# Charge and packing at the surface of a VOC domain

How can a helical protein grip a surface that is partly charged and partly greasy? The target, a VOC domain-containing protein from Actinomycetes, offers carboxylate-rich strands flanked by loops and helical segments that mix nonpolar and basic side chains. A binder must pay for every polar group it strips of water while also matching the shape of the surface.

Target sequence: MHLRHLALPVRDYERSLGFYTKYFGFDATTAQSYPDGTVIVRNADGFDLALHPDAEVSVPSGFLHFGFAMADADAVRVLCARLEADGVAVVERDDEPALVSFKCLDPDGWRVEVYWESAVTVIDKIALHPGRQTRAW

Starting binder, a 78-residue minibinder: GEAEEALRLIRELRLTPEDRADSLAIVARYQNAERRLRRAERRGNRDDILTARTKAARAGMALRDLLVFLDVVEALQQ

The two are predicted to dock like this:
């Protein structure tokens, strides 16, 4: 079972579509409209972001967020700098050897985290030791 | 605690320089997150406490994954 779908209520779906396609790797050519006014857009991983028009959307204070993991700490730094240069609010940040992260606000105030974490994993070590894991390319 | 156990294993095991550096950085992330949480609790701001709790919990998950990795390395070196 995989988490493959996030639905956000948004005040203006075109504004939100522009934001997520510009900064977060969603492909505008995949956008599809549905009868209830929802627009669904997809990224390269096949993850669905559903933008539901709601003029009365109210973002809960503080804590609710979702995040995009990046493979490269410098990519996180570059995106943070680009968002700031474009006037997007950055509300949290960490930059240390094991963690580079920030949160920014989308057009409706939804908190979006971008992060890289240093990690160690037993699975990668075990898989490489007995042979290549990706033998069936 | 778990951070002290990880530091003991990092000292005792034969780790590559990269694995040693990554392991130490993960322990430092945990120690920093716990320190920030204690500071936020003393100041009493609810939103700062909730943020620091989340960061401490995620750092704790990374530390636990590190301990699993170090335990496997220990078993392989015996």
């Amino acid at each position: 079972m995989h988490l493959r779908h996030l639905a956000l209520p948004v005040r203006d779906y075109e504004r939100s579509l522009g934001f997520y396609t510009k900064y977060f790797g969603f492909d505008a050519t995949t956008a599809q409209s549905y009868p209830d006014g929802t627009v669904i857009v997809r990224n390269a991983d096949g993850f669905d972001l559903a933008l539901h028009p709601d003029a009365e959307v109210s973002v809960p204070s503080g804590f609710l967020h979702f995040g995009f993991a990046m493979a490269d700490a410098d990519a996180v730094r570059v995106l943070c700098a680009r968002l700031e240069a474009d006037g997007v609010a950055v509300v949290e940040r960490d930059d240390e050897p094991a963690l580079v992260s920030f949160k920014c606000l989308d057009p409706d105030g939804w908190r979006v985290e971008v992060y890289w974490e240093s990690a160690v994993t037993v699975i990668d070590k075990i898989a490489l030791h007995p042979g290549r894991q990706t033998r069936a390319w | 605690g778990e951070a002290e156990e990880a530091l003991r294993l990092i000292r005792e095991l034969r780790l590559t320089p990269e694995d040693r550096a990554d392991s130490l950085a993960i322990v430092a992330r945990y120690q920093n997150a716990e320190r920030r949480l204690r500071r936020a609790e003393r100041r009493g701001n609810r939103d700062d406490i909730l943020t620091a709790r989340t960061k401490a919990a995620r750092a704790g998950m990374a530390l636990r994954d590190l301990l699993v990795f170090l335990d496997v390395v220990e078993a392989l070196q015996q």

All structures here, and all gains, losses and neutral effects, are computed rather than measured. Each step mutates the current lead, initially the starting design, and is compared with it. Mutations are always in the binder, and the residues they contact belong to the target.

## Step 1: Asp19Glu + Arg36Glu + Arg58Ser

Asp19, in the binder's second helix, forms a salt bridge with target Lys125. Arg36 in that helix pairs with Asp94, and Arg58 in the third helix with Glu113.

Predicted affinity is much lower, and no reliable complex emerges. Reversing one positive charge and deleting another opposite acidic strands is a plausible cause, though the three mutations cannot be separated.

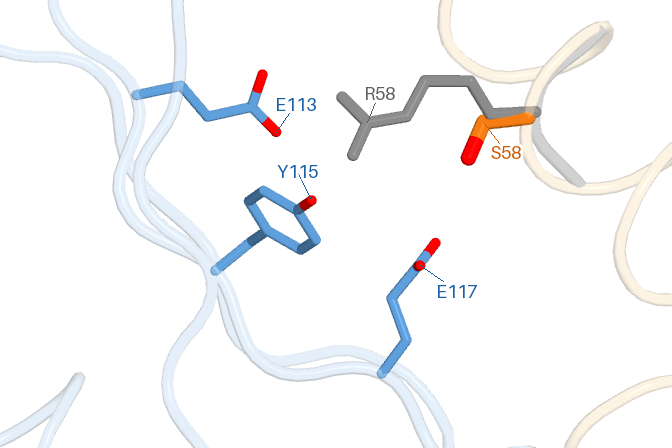
Arg58Ser, overlaid on the earlier pose near Glu113, Tyr115 and Glu117, with the old side chain gray, the new one orange and target residues blue. These views use one predicted model apiece and draw its polar contacts as dashes; the description keeps to bonds found in a majority of the models.

## Step 2: Thr51Asn

Thr51, in the third helix, only grazes target Phe63 and Glu92.

Predicted binding is essentially unchanged. Asparagine brushes the same residues and Gly62, so one small polar side chain seems as good as the other here. The starting design remains the current lead.

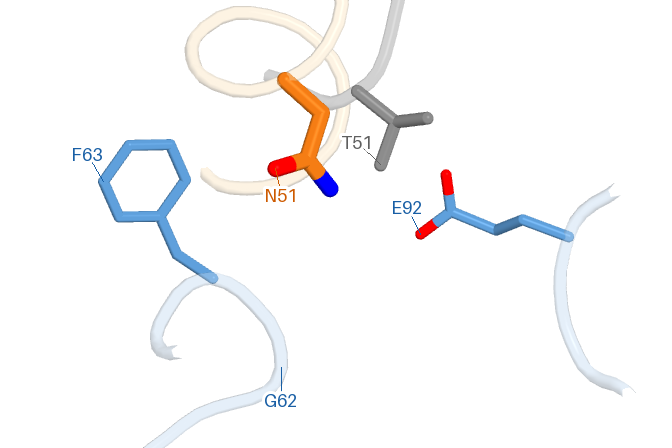
Thr51Asn beside target Gly62, Phe63 and Glu92.

## Step 3: Lys55Asn + Arg58Lys

Lys55, in the third helix, forms salt bridges with target Glu92 and Asp94, while Arg58 pairs with Glu113.

The predicted effect is strongly negative, leaving the binder's placement uncertain. Asparagine gives up a charge and lysine changes the shape of another; either could be responsible.

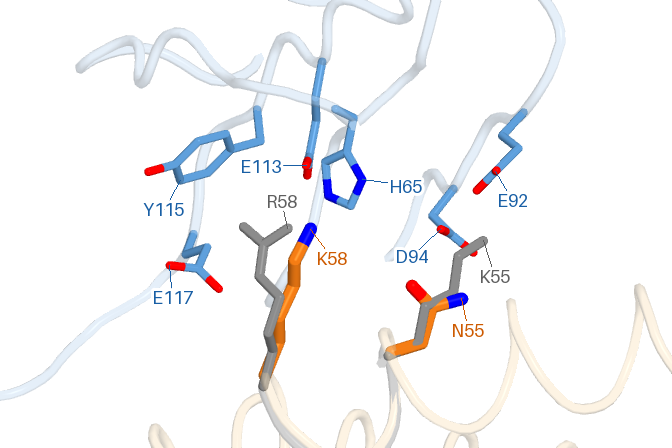
Lys55Asn + Arg58Lys, overlaid on the earlier pose near target Glu92, Asp94 and Glu113.

## Step 4: Phe69Tyr

Phe69, late in the third helix, rests against target Val120 and Lys125.

Predicted binding is reduced, and the variant has no dependable pose. The added hydroxyl may be hard to accommodate against nonpolar side-chain atoms.

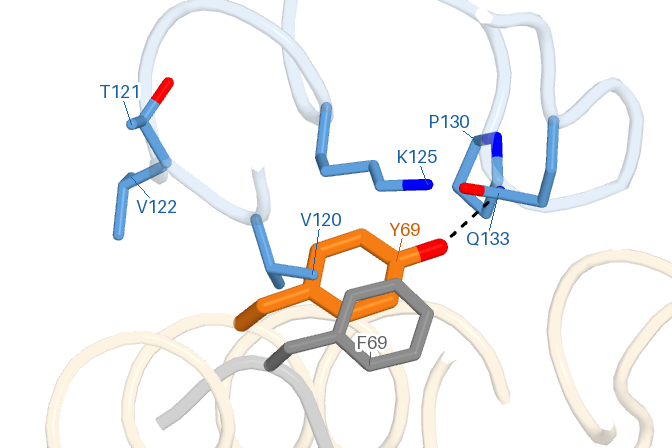
Phe69Tyr near target Val120, Val122 and Lys125.

## Step 5: Ala25Met + Thr51Gln + Val68Leu

Ala25, in the second helix, sits against target Pro97 and Ala98. In the third helix, Thr51 lightly touches Phe63 and Glu92, and Val68 skims Val122.

The modelled interface deteriorates sharply, with no trustworthy arrangement of the chains. All three side chains grow, so crowding is possible, perhaps where alanine already meets the target.

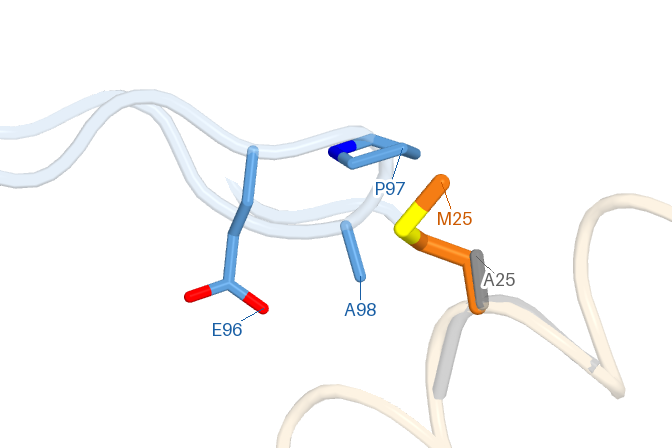
Ala25Met, overlaid on the earlier pose beside target Glu96, Pro97 and Ala98.

## Step 6: Asp22Glu

Asp22, in the second helix, makes only glancing contact with target Ser118 and Val120.

Predicted affinity is far lower, and the pose is unresolved. Such faint contacts do not explain the loss, although a longer side chain might push its charge into unfavorable surroundings.

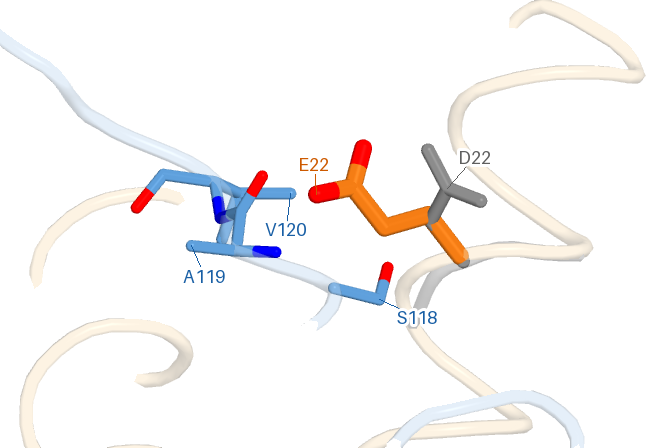
Asp22Glu near target Ser118, Ala119 and Val120.

## Step 7: Arg58Tyr

This mutation replaces the partner of target Glu113 with an aromatic residue.

Predicted binding is greatly reduced, and no convincing complex forms. Tyrosine can donate a hydrogen bond, but probably cannot stand in for a positive charge facing a carboxylate.

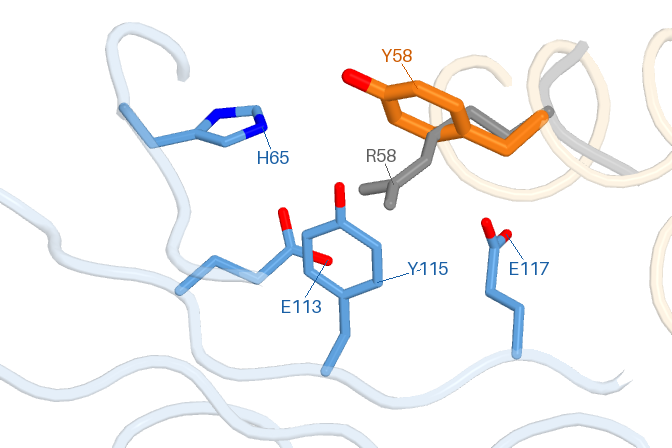
Arg58Tyr, overlaid on the earlier pose near target His65, Glu113, Tyr115 and Glu117.

## Step 8: Thr54Asp

Thr54, in the third helix, lies against target Phe63.

The predicted effect is positive, and this variant becomes the current lead. Aspartate keeps the same Phe63 contact, so the contacts do not explain the gain. One possibility is that it helps position the binder's own Arg58, a helical turn away.

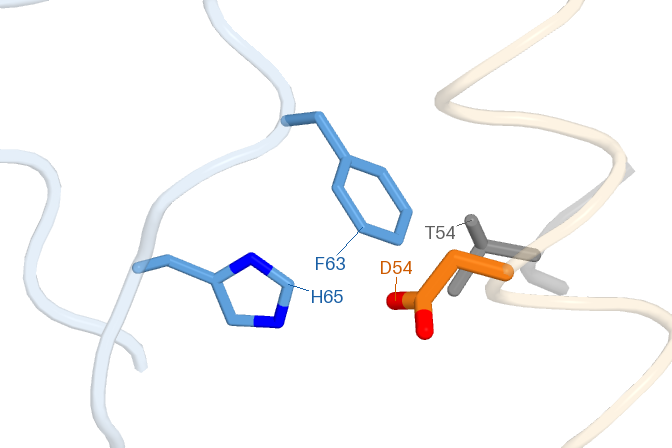
Thr54Asp beside target Phe63 and His65.

## Step 9: Ala25Met + Thr51Lys

In the current lead, Ala25 nestles against target Pro97 and Ala98, and Thr51 just reaches Glu92.

Predicted affinity is lower. The binder shifts: Met25 touches Pro97 but loses Ala98, and Lys51 leans on Glu92 without forming a salt bridge. Methionine's bulk may displace the helix, but lysine could also contribute.

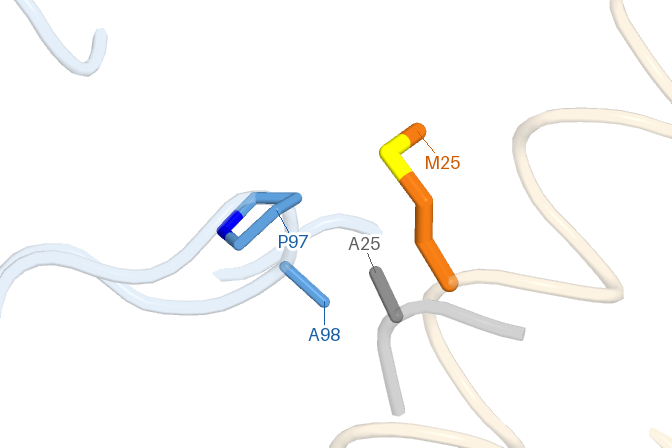
Ala25Met against target Pro97 and Ala98.

## Step 10: Arg58Lys

Arg58, paired with target Glu113, now changes to lysine with no accompanying mutation.

The modelled interface deteriorates severely, and the binder has no well-defined position. Charge alone evidently does not suffice. Arginine's longer reach and flat guanidinium group, which can donate several hydrogen bonds, probably matter too. This mutation could by itself account for step 3.

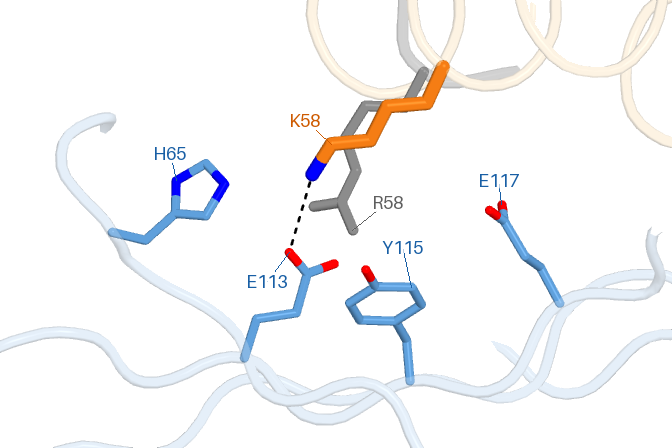
Arg58Lys near target His65, Glu113, Tyr115 and Glu117.

## Step 11: Ala25Leu + Arg46Lys + Phe69Tyr

Ala25 contacts target Pro97 and Ala98, and Phe69 contacts Val120 and Lys125. Arg46, in the third helix, has no persistent target partner.

The predicted effect is large and negative, with no credible pose. Phe69Tyr was already unfavorable alone, and extra bulk at position 25 may compound the problem.

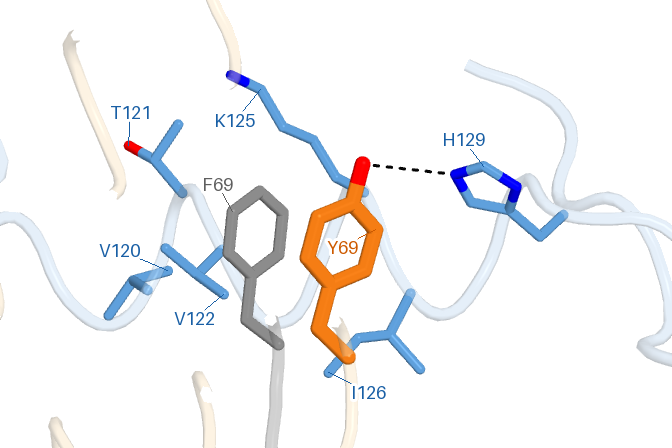
Phe69Tyr among target Val120, Val122, Lys125 and Ile126.

## Step 12: Arg58His

Histidine takes the place of the arginine that bridges to target Glu113.

Predicted affinity is again much lower, and the chains find no reliable fit. Histidine is shorter and mostly uncharged at neutral pH, so it likely supplies neither the reach nor the charge.

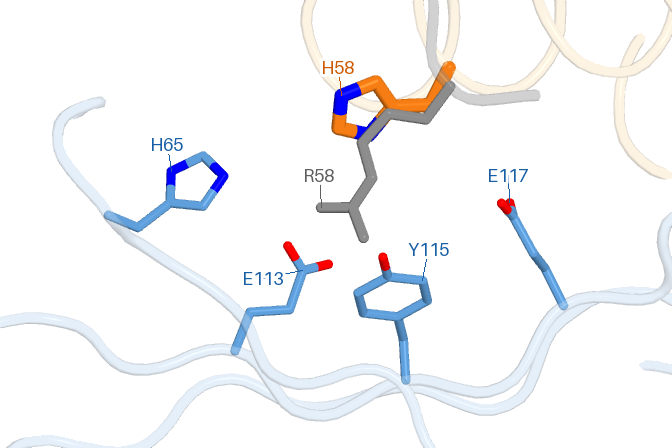
Arg58His near target His65, Glu113, Tyr115 and Glu117.

## Step 13: Ile26Val + Arg29Ala

Both positions are in the second helix. Ile26 rests on target Val120, while Arg29 lies along Ala98, Leu99 and Glu117 and forms a salt bridge with that glutamate.

Predicted binding is sharply reduced, and the pose becomes uncertain. Both mutations remove packing surface, and alanine also removes a charge, but their shares of the loss are unknown.

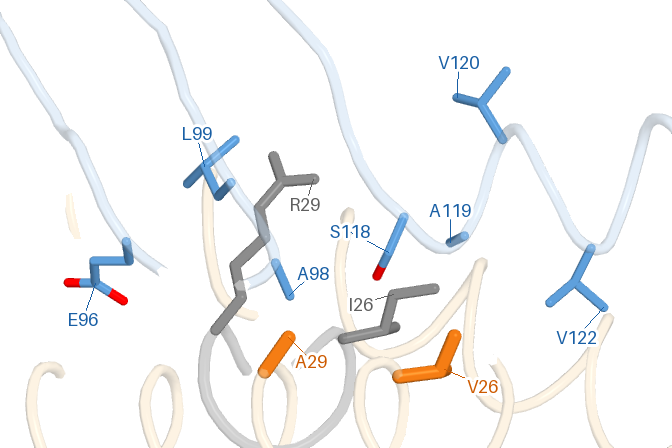
Ile26Val + Arg29Ala near target Ala98, Leu99 and Val120.

## Step 14: Asp22Thr + Leu50Met + Thr51Asn

Asp22 skims target Ser118 and Val120, Leu50 lies against Phe63, and Thr51 grazes Glu92.

The modelled interface improves, and all three mutations join the current lead. Thr22 settles against Val120, and Met50 keeps the Phe63 contact. Asn51 meets Phe63 and hydrogen-bonds to the backbone of target Gly62. The binder's Asp47 also gains packing and a backbone hydrogen bond at Gly62, although its Lys55 now lies near the like charge of target Lys103.

A closer fit to this loop and a less polar neighbor for Val120 may both help. Thr51Asn alone was neutral in the starting design, and no single mutation can take the credit.

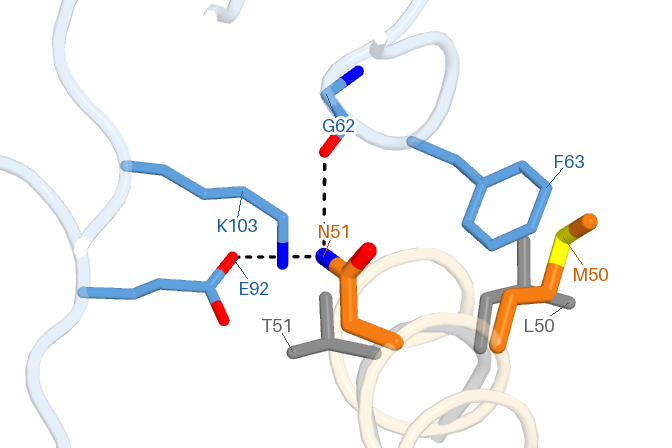
Leu50Met + Thr51Asn beside target Gly62, Phe63, Glu92 and Lys103.

## Step 15: Asn32Arg

Asn32, in the second helix, hydrogen-bonds to target Glu96.

Predicted binding is about the same, so the current lead stays. Arginine forms salt bridges with Asp94 and Glu96, while the binder's Val72 loses contact with target Thr134. The new ion pairs may merely repay the cost of shedding water and immobilizing a long side chain.

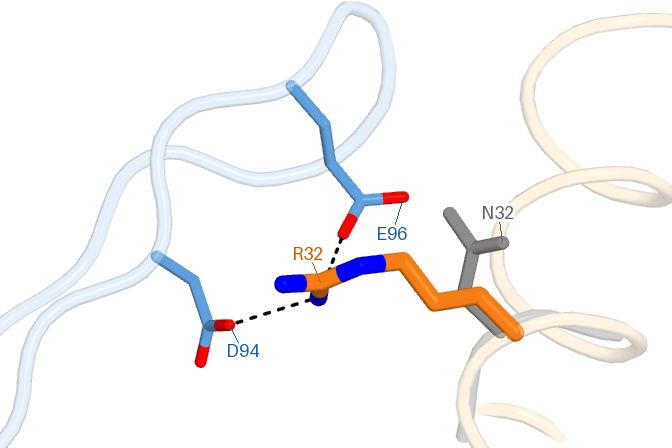
Asn32Arg facing target Asp94 and Glu96.

## Step 16: Arg29Leu

Arg29 stretches across target Glu96, Ala98, Leu99 and Glu117, pairing with the last.

Predicted affinity is far lower, and no dependable complex results. Leucine offers nonpolar surface but lacks arginine's length and charge. Together with step 13, this suggests the position needs more than packing.

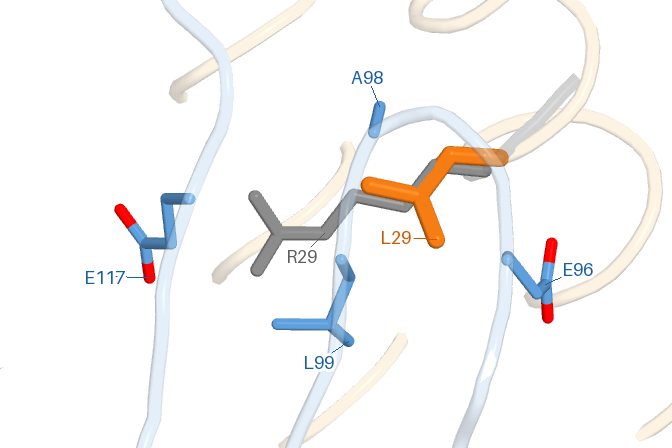
Arg29Leu near target Glu96, Ala98, Leu99 and Glu117.

## Step 17: Asn32Arg + Asp65Tyr

Asn32 hydrogen-bonds to target Glu96, and the binder's Asp65, in the third helix, makes marginal contact with Val120.

Predicted binding is improved, and the pair is carried forward. Arg32 forms a salt bridge with Glu96, and Tyr65 fits against Ile123, Ile126 and Trp137. The pose shifts, giving the binder's Glu5 a salt bridge with target Arg135, Leu67 a contact with Arg135, and Val68 one with Ile126. In exchange, Thr22 and Leu66 leave Val120, and Arg29 loses its packing against Glu117 while keeping the salt bridge.

Since Asn32Arg alone was neutral, tyrosine probably drives the gain, by replacing a carboxylate with a ring that can gather nonpolar side chains around it.

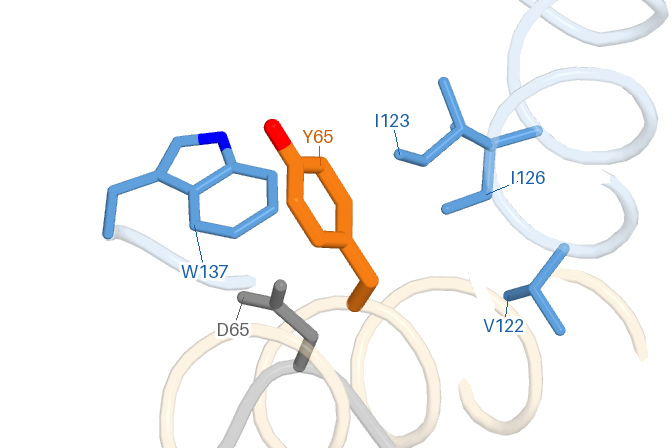
Asp65Tyr among target Val122, Ile123, Ile126 and Trp137.

## Step 18: Asp71Phe

Asp71, in the third helix, lies against target Arg135 and forms a salt bridge with it.

The predicted effect is negative. Phenylalanine finds no lasting partner. The binder's Leu67 and Val68 also lose Arg135, and Leu76 loses His129, although Arg32 gains packing on Glu96. The aspartate may hold this target loop where other side chains can reach it.

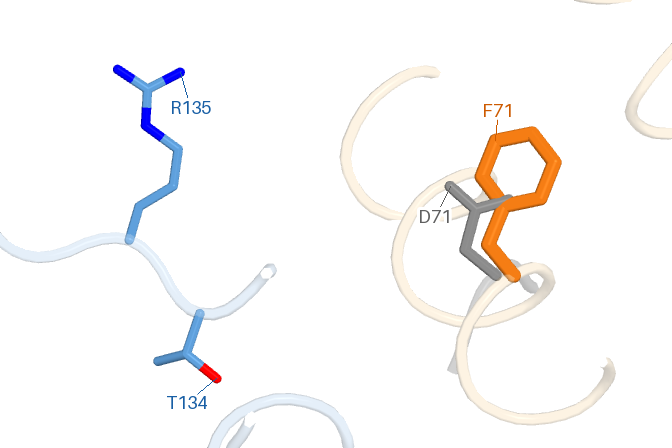
Asp71Phe beside target Thr134 and Arg135.

## Step 19: Glu5Gln + Arg58Met + Val72Leu

Glu5, in the first helix, pairs with target Arg135, and Arg58 with Glu113. Val72, in the third helix, contacts His129 and Arg132.

The modelled interface deteriorates greatly, leaving no reliable pose. Losing Arg58 is a likely cause, given the other replacements there, but the remaining mutations may contribute.

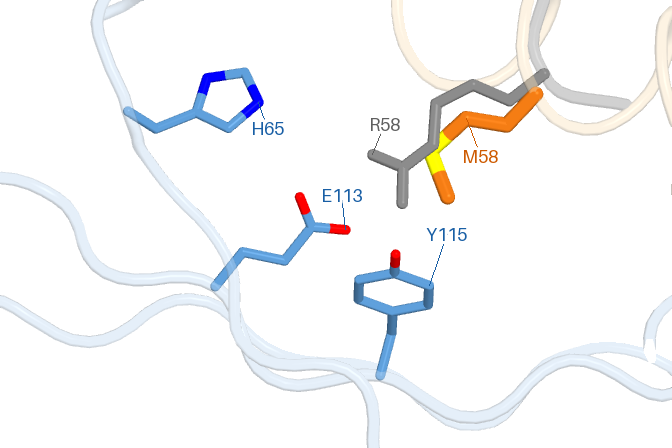
Arg58Met, overlaid on the earlier pose near target His65, Glu113 and Tyr115.

## The final design

The best design is the one from step 17, carrying Asp22Thr + Asn32Arg + Leu50Met + Thr51Asn + Thr54Asp + Asp65Tyr. Its predicted affinity is much higher than that of the starting design, and its interface is modelled with confidence.

Final sequence: GEAEEALRLIRELRLTPEDRATSLAIVARYQRAERRLRRAERRGNRDDIMNARDKAARAGMALRYLLVFLDVVEALQQ

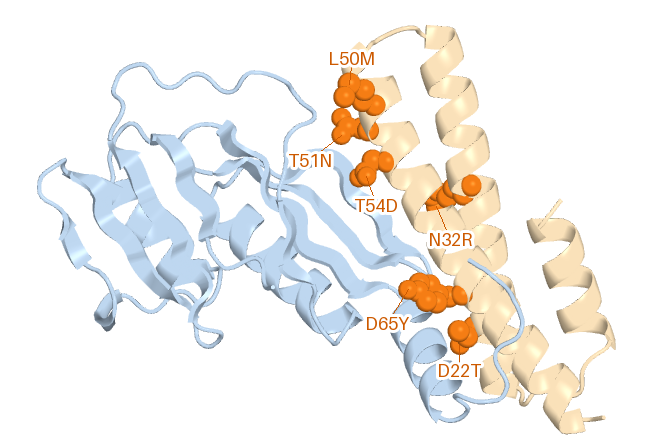
The final complex, with the target pale blue, the binder pale orange and side chains that differ from the start shown as orange spheres.

## What this target wants from a binder

Opposite the acidic strands, the predictions favor arginine at binder position 58 for Glu113 and at 29 for Glu117. Every variant replacing either fares far worse, even with lysine at 58. Arg36 and Lys55 pair with target Asp94, though neither is tested alone, and position 32 accepts asparagine or arginine.

At the target's Gly62 and Phe63 loop, the favored binder combination is Asp47, Met50, Asn51 and Asp54, which mixes backbone hydrogen bonds with packing. Toward the target's C-terminus, the predictions favor nonpolar and aromatic surface: binder Tyr65 against Ile123, Ile126 and Trp137, supported by Met61, Val68, Phe69, Val72 and Leu76. Acidic side chains complement the basic residues there, with binder Asp19 facing Lys125, and Glu5 and Asp71 facing Arg135.

The predictions argue against glutamate at binder position 22, tyrosine at 69 and phenylalanine at 71. Bulk at position 25 also looks unfavorable, although it is only tested alongside other mutations.